# Point mutations in a minibinder for DNA polymerase III subunit chi

Target, the gammaproteobacterial DNA polymerase III subunit chi (possibly a single domain of it): MTQEISFISAGEDEKEAISFLLKFVEEKFLELGSSPQNKINLRCNDAAQANELDQKLWDDLDEVFLAHKISNDTKIPSCPVEISYPGIKVKNDFSTLINLNPKLPPDYQDYDAVFQIVIKDNASLQNQARESFKQCKIDGFDPTYIN

Starting minibinder, 94 residues: SKEEEKKNEKIIKDLSKEQDKVMKEVKKDKDSKKVLRIIKKFGIKMLKTYKKSKSKKVKKVIREFVFENQDFVEKNFDIKKNEEARDTLKVLYN

Folding the sequences together gives this model.
């Protein structure tokens, strides 16, 4: 059952949002104790963005080992951080959702914690974030907004 | 530098030999606690080397071995019921 929903303002454009996201993922990974029972689903827009995030998690956090994969990669075992996007199957064993996609997935209520990343520089994305925030309230949750 | 490349090649060779030895030993050993301790001990060594290395080639090799060892643990142990297996995976994750 979802215990926390936070909408987090992460920069003025996608580049700034991704830089913030990498550090935020590392922070949550370390906070959760890198446990196989406390897995993070990092949800993005599409396969191209998933590949970019996968590579940046290896390269841009260069003094950290953070086991991760794109969730549909069958050659790599289950990881504490898995990247997903609409259209791929995701196992129901994640406790935390970090969502870069402007839309919350329909199953967001199945996570213990949900973090929606909001990019400031696009009126359409801002409006989608506002609609998602309202939907969370309609669904019975009390989301917070963090600048 | 050619000296750094030779050092890195030796690191990769030594890790590869140890990975082969570890996998041969754990595949034939029936003692679950011993198997997990062998994997955990080598995992700690690999991740220390990873964090100190400036070589993308060394890091990529360690990544592959760590994932191979994670796969072995997940396939041979019930992660939900075995605390030592969970602790071993925790080491291999970070």
């Amino acid at each position: 059952m979802t215990q926390e929903i936070s909408f987090i303002s992460a920069g003025e454009d996608e580049k700034e949002a991704i830089s913030f996201l990498l550090k935020f993922v590392e922070e949550k990974f370390l906070e959760l104790g890198s446990s196989p029972q406390n897995k993070i689903n990092l949800r993005c827009n599409d396969a191209a963005q998933a590949n970019e995030l996968d590579q940046k998690l290896w390269d841009d956090l260069d003094e950290v080992f953070l086991a991760h994969k794109i969730s549909n990669d069958t050659k790599i075992p289950s990881c504490p951080v898995e990247i997903s996007y609409p259209g791929i199957k995701v196992k129901n064993d994640f406790s935390t959702l970090i969502n870069l996609n402007p839309k919350l997935p329909p199953d967001y209520q199945d996570y213990d914690a949900v973090f929606q990343i909001v990019i400031k520089d696009n009126a359409s994305l801002q409006n989608q974030a506002r609609e998602s925030f309202k939907q969370c309230k309609i669904d019975g949750f009390d989301p917070t907004y963090i600048n | 530098s050619k000296e750094e490349e030779k050092k890195n090649e030796k690191i990769i060779k030594d890790l590869s030999k140890e990975q082969d030895k570890v996998m041969k030993e754990v595949k034939k050993d029936k003692d679950s606690k011993k198997v997990l301790r062998i994997i955990k001990k080598f995992g700690i060594k690999m991740l220390k080397t990873y964090k100190k290395s400036k070589s993308k080639k060394v890091k990529k090799v360690i990544r592959e071995f760590v994932f191979e060892n994670q796969d072995f643990v997940e396939k041979n142990f019930d992660i939900k019921k075995n605390e030592e297996a969970r602790d071993t995976l925790k080491v291999l994750y970070n």

The site on the target consisted mostly of loops, spanning S34–Q37, E63–A67 and I76–P80, along with helical F29, L30 and W58 and strand residue H68. It offered aromatic rings, prolines and backbone groups, which the binder faced with helices 2, 3 and 4.

All structures and binding effects reported here were computed, not measured. Each design was compared with the parent sequence, meaning the best one so far, and every mutation was in the binder.

## 1. F67K

F67, on binder helix 3, lay against target W58, I76, P77 and C79. F67K likely made the binder much looser than the parent sequence and was dropped. No reliable pose emerged. A flexible, charged lysine was probably a poor substitute for a flat ring on this nonpolar patch.

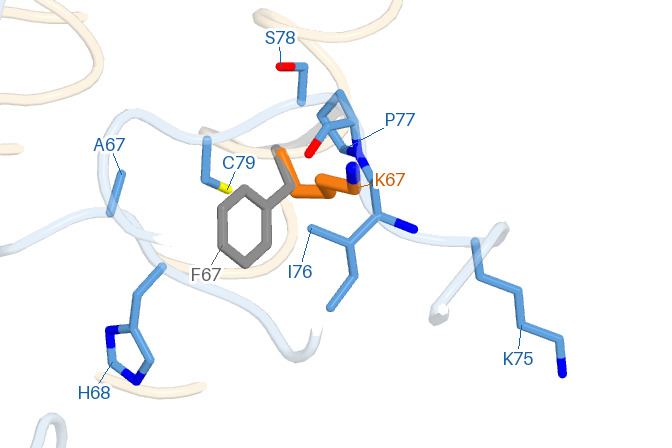
F67K overlaid on the parent pose near target I76, P77 and C79, with the old side chain gray, the new one orange and target residues blue. Each close-up shows one of several predicted models, with close polar atoms joined by dashes; the text follows the consensus of the predictions, so the two can differ.

## 2. N94K

The binder's C-terminal N94 rested on target F29. N94K greatly weakened predicted binding and was not kept. The model could not place the binder with confidence. The position may need a compact polar side chain, though the F29 contact alone did not explain so large an effect.

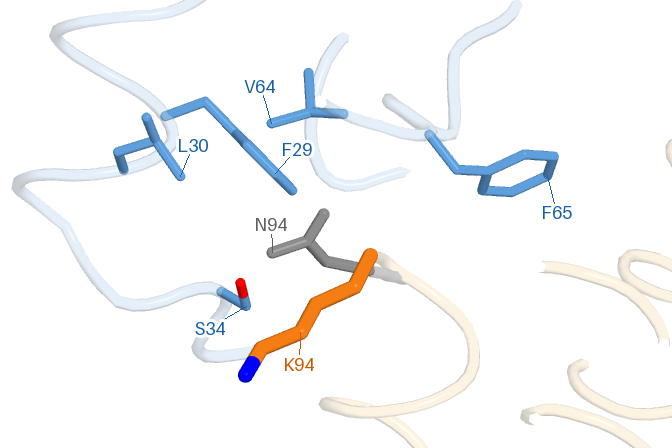
N94K with target F29, L30, S34, V64 and F65.

## 3. L92W and Y93Q

On binder helix 4, L92 only grazed target F65. Y93 packed against target S34, S35, P36, A67 and P80, and its backbone hydrogen-bonded to that of A67. With L92W and Y93Q, the complex was predicted to form far less readily, so the parent sequence stayed.

The pose shifted: W92 leaned on target E63, Q93 made a backbone hydrogen bond to that same residue, and binder N94 left target F29. Losing the tyrosine ring may have unseated the helix, but the added bulk of tryptophan could also have contributed.

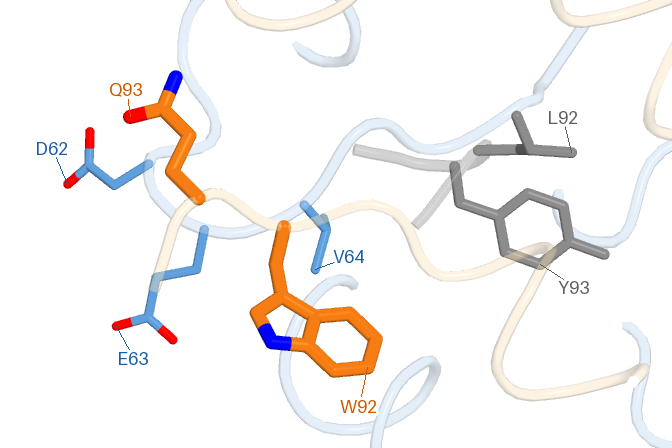
L92W and Y93Q near target D62, E63 and V64, with the old binder overlaid on the new pose.

## 4. N94I

This design replaced binder N94, the neighbor of target F29, with a branched hydrocarbon. N94I was expected to give a much looser binder and was discarded. The pose again became uncertain. Since both a charged and a hydrophobic replacement fared poorly, asparagine's small amide may have mattered in itself.

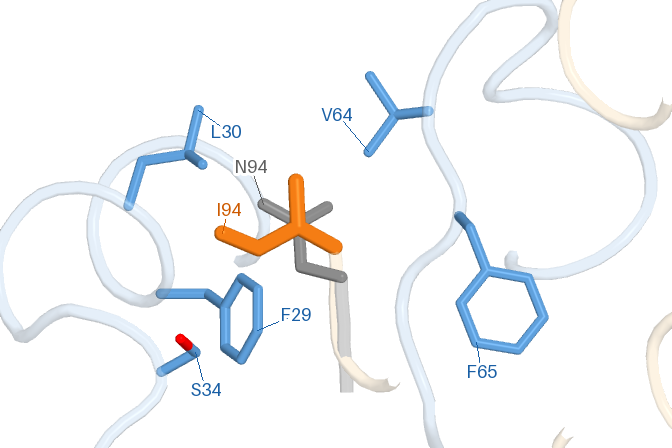
N94I beside target F29, L30, S34, V64 and F65.

## 5. Y50L

Y50, on binder helix 2, packed against target F65. Y50L sharply weakened modelled binding and was not carried forward. No dependable complex was obtained. Leucine is hydrophobic but shorter and not flat, so it probably could not reproduce the contact between the rings.

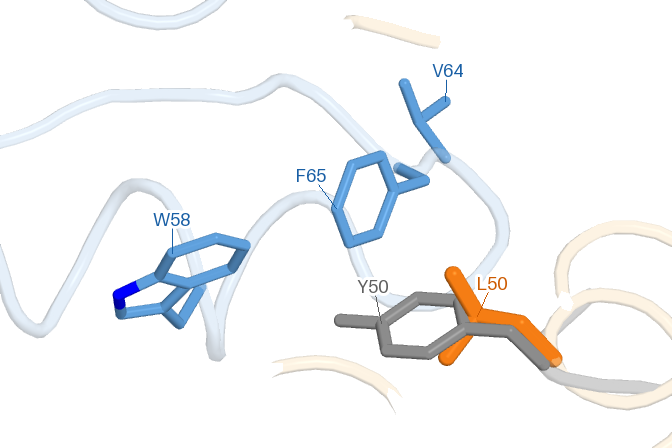
Y50L overlaid on the parent pose, with target W58, V64 and F65.

## 6. K59R and R63K

On binder helix 3, K59 hydrogen-bonded to the backbone of target D62, and R63 lay on target W58. With K59R and R63K, the computed complex formed far less readily, and the pair was dropped.

The binder had no well-defined placement, although both mutations preserved charge. Arginine's flat guanidinium group may suit the tryptophan better than lysine's amine does, but neither mutation was tested alone.

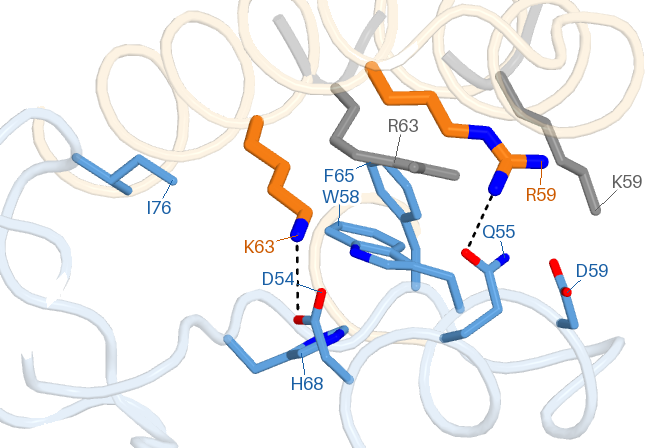
K59R and R63K near target Q55, W58, D59 and F65.

## 7. Y50L and F67D

Binder Y50 touched target F65, while binder F67 covered the patch around target W58 and I76. Together, Y50L and F67D likely made the binder far looser, and the parent sequence was retained.

No trustworthy pose was found. Burying aspartate against nonpolar groups should be costly, but Y50L had already caused a large predicted loss, so the share due to F67D was unknown.

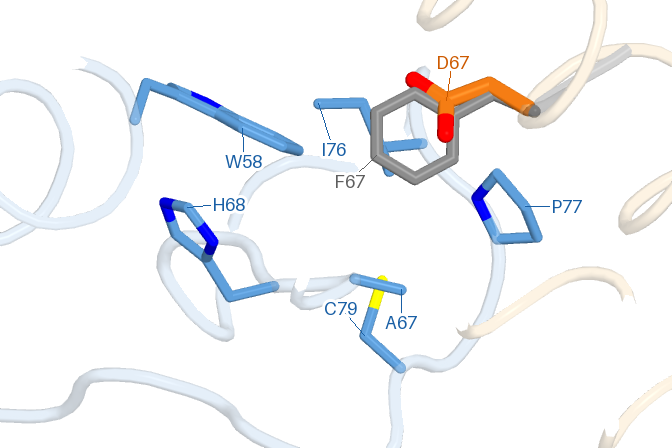
F67D overlaid on the parent pose, with target W58, I76, P77 and C79.

## 8. E74R and Y93F

E74, on binder helix 3, brushed target P77 and S78, and binder Y93 sat among target S34–P36, A67 and P80. E74R with Y93F strongly weakened predicted binding, and neither was kept.

The binder adopted a different pose, with R74 on target P80 and F93 only skimming target E63. Retaining a ring at position 93 was not enough here. The charge reversal, the missing hydroxyl or both could have been responsible.

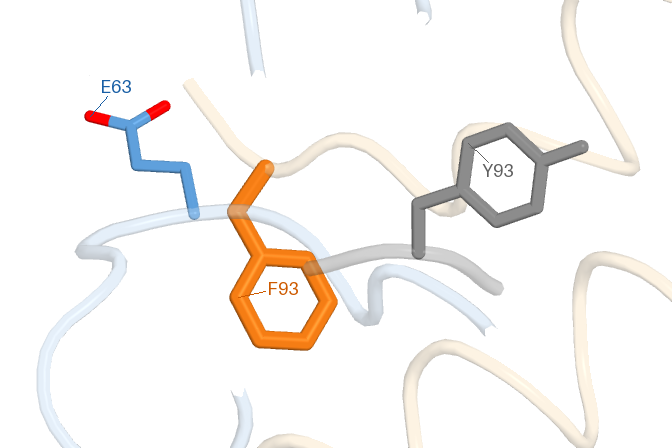
Y93F and target E63, with the old binder overlaid on the new pose.

## 9. K90S

K90, on binder helix 4, made only marginal contact with target S34. Upon K90S, the complex was predicted to form more readily, and this design became the parent sequence.

S90 packed against target S34 and hydrogen-bonded with it, including to its backbone. A short polar side chain probably suited the close approach to this loop better than a long, mobile lysine.

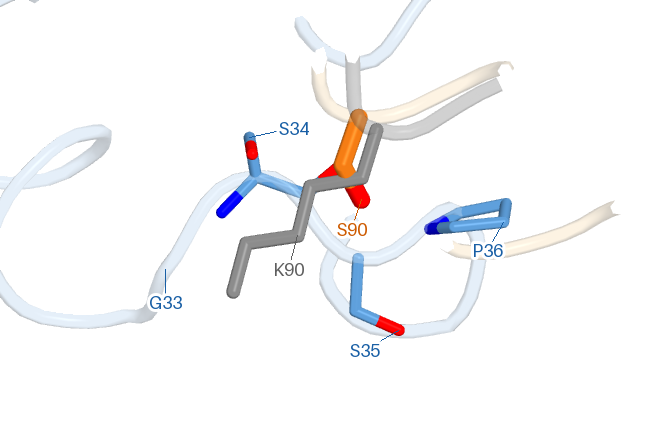
K90S beside target G33, S34, S35 and P36.

## 10. V66F

V66, on binder helix 3, contacted target F65. V66F likely made the binder much looser than the parent sequence and was set aside.

F66 still touched target F65, and binder Q70 gained a hydrogen bond to the backbone of target S78. However, binder Y50 and K51 lost their contacts with target V64 and E63, respectively, and the backbone bond between binder Y93 and target A67 disappeared. The larger ring may have wedged neighboring parts of the interface apart.

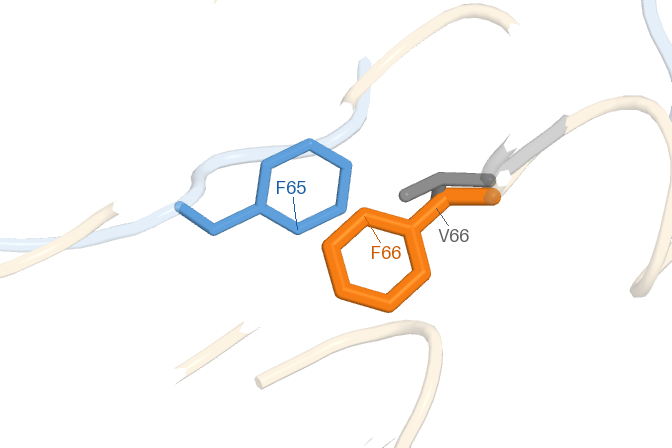
V66F and target F65.

## 11. K51D

K51, on binder helix 2, lay against target E63. K51D greatly weakened computed binding and was not adopted. The prediction did not settle on a convincing pose. Replacing a positive charge with a negative one beside a glutamate plausibly turned attraction into repulsion.

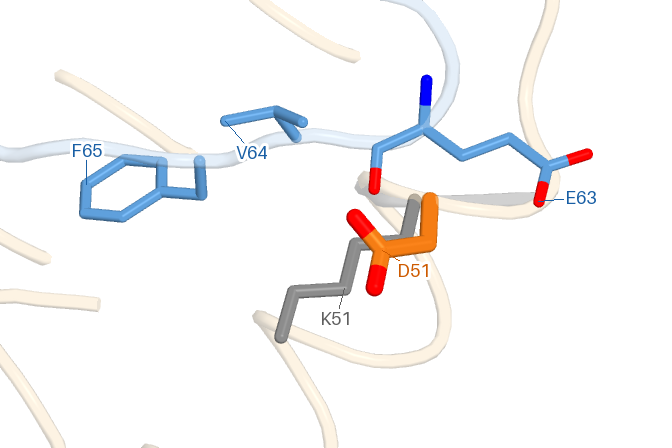
K51D overlaid on the parent pose, with target E63, V64 and F65.

## 12. T49I and Q70M

T49, on binder helix 2, had no persistent contact with the target. Q70, on helix 3, lightly touched target A67, P77 and S78. With T49I and Q70M, the modelled complex formed more readily, and both joined K90S in the parent sequence.

I49 made no lasting target contact either, whereas M70 packed on target A67 and P77. Binder E74 gained a hydrogen bond to the backbone of target S78, and binder R86 and Y93 reached target Q37 and S35, respectively. Binder S90 and Y93 stopped packing on target S34, and S90 lost one of its hydrogen bonds there.

Methionine's flexible nonpolar chain probably fitted the alanine and proline better than an amide. An effect of I49 on the binder's own fold could not be excluded.

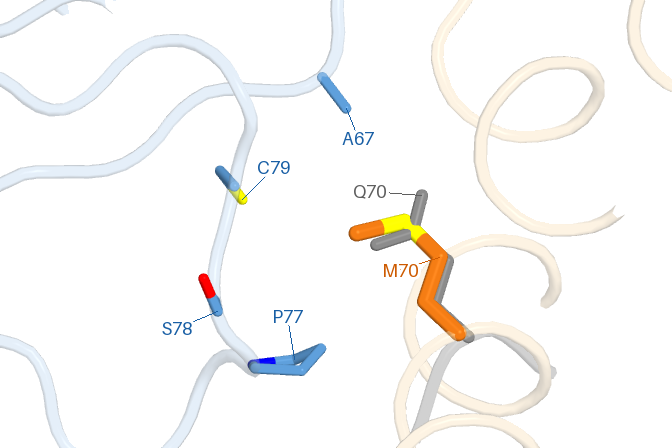
Q70M with target A67, P77, S78 and C79.

## 13. Y93E

Binder Y93 now packed on target F29, S35, P36 and P80 and retained its backbone bond to target A67. Y93E was expected to give a looser binder and was dropped.

E93 kept the backbone bond and touched target A67 and P80, but no longer reached F29, S35 or P36. Binder E74, R86 and L89 also lost their respective contacts with target S78, Q37 and P36. Tyrosine probably bridged these loops in a way that the smaller, charged glutamate could not.

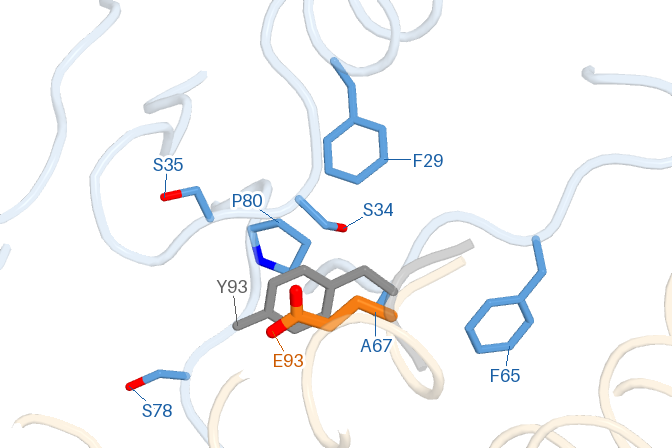
Y93E among target F29, S34, S35, A67 and P80.

## 14. D71Y

D71, on binder helix 3, rested on target P77. D71Y left predicted binding essentially unchanged, so the parent sequence stayed.

Y71 also rested on target P77. Binder S90 regained its earlier contacts with target S34, while binder N94 traded a hydrogen bond to S34 for one to the backbone of target F65. Position 71 may have been too peripheral for a ring to add much.

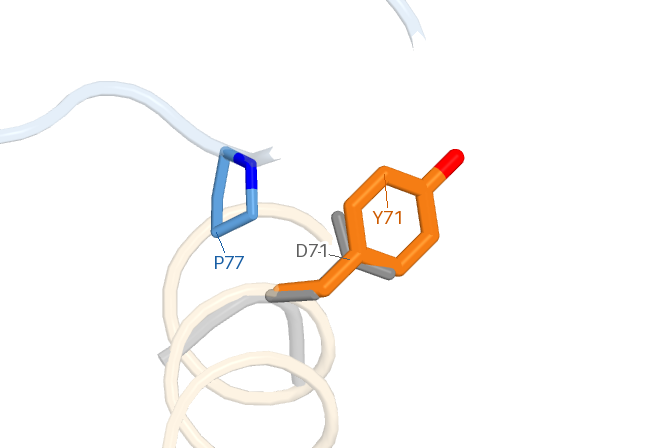
D71Y and target P77.

## 15. L89T

L89, on binder helix 4, packed against target P36. With L89T, the complex was predicted to form less readily, and the mutation was not retained.

T89 had no consistent target contact. Binder Y50, K51 and M70 also lost their respective contacts with target V64, E63 and A67, despite gains at binder K59, S90 and Y93. Threonine was probably too short and polar to cover the proline.

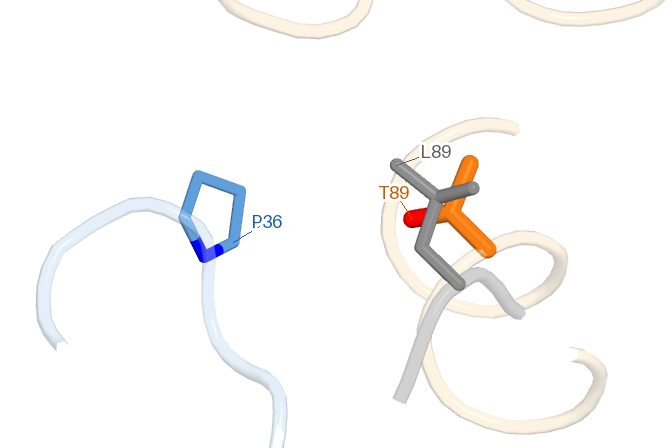
L89T and target P36.

## The resulting binder

The best sequence was design 12, carrying T49I, Q70M and K90S: SKEEEKKNEKIIKDLSKEQDKVMKEVKKDKDSKKVLRIIKKFGIKMLKIYKKSKSKKVKKVIREFVFENMDFVEKNFDIKKNEEARDTLSVLYN

It was predicted to bind far better than the starting design, and its interface was modelled with confidence.

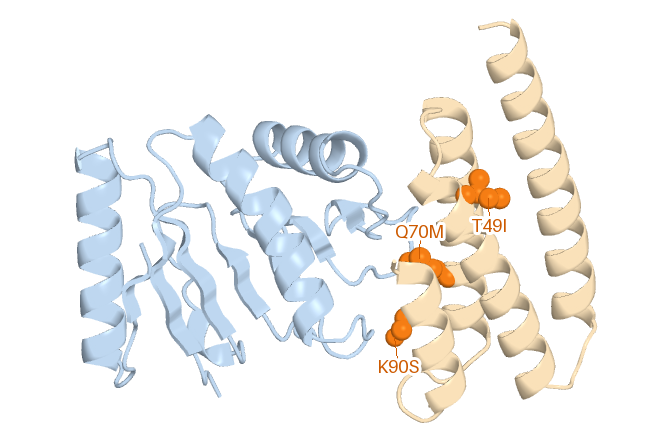
The whole final complex, with the target pale blue, the binder pale orange and side chains that differ from the start as orange spheres.

## What this target wants from a binder

The predictions favored aromatic residues at the main packing sites: binder Y50 on target V64 and F65, F67 on target W58, I76 and C79, and Y93 between target F29, P36 and P80. Around them, they favored a small nonpolar residue at binder position 66, leucine at 89 over target P36, and methionine at 70 over target A67 and P77, although M70 was only tested together with I49.

Among the binder's polar positions, they favored a short hydrogen-bonding side chain at 90 near target S34, asparagine at 94, and lysine at 51 beside target E63. The evidence for keeping binder K59, R63, E74 and L92 came only from paired mutations, while position 71 accepted either aspartate or tyrosine.

They disfavored charges in place of binder F67 or Y93, smaller residues at 50 or 89, extra bulk at 66, an acid facing target E63, and lysine or isoleucine at the binder's C-terminus.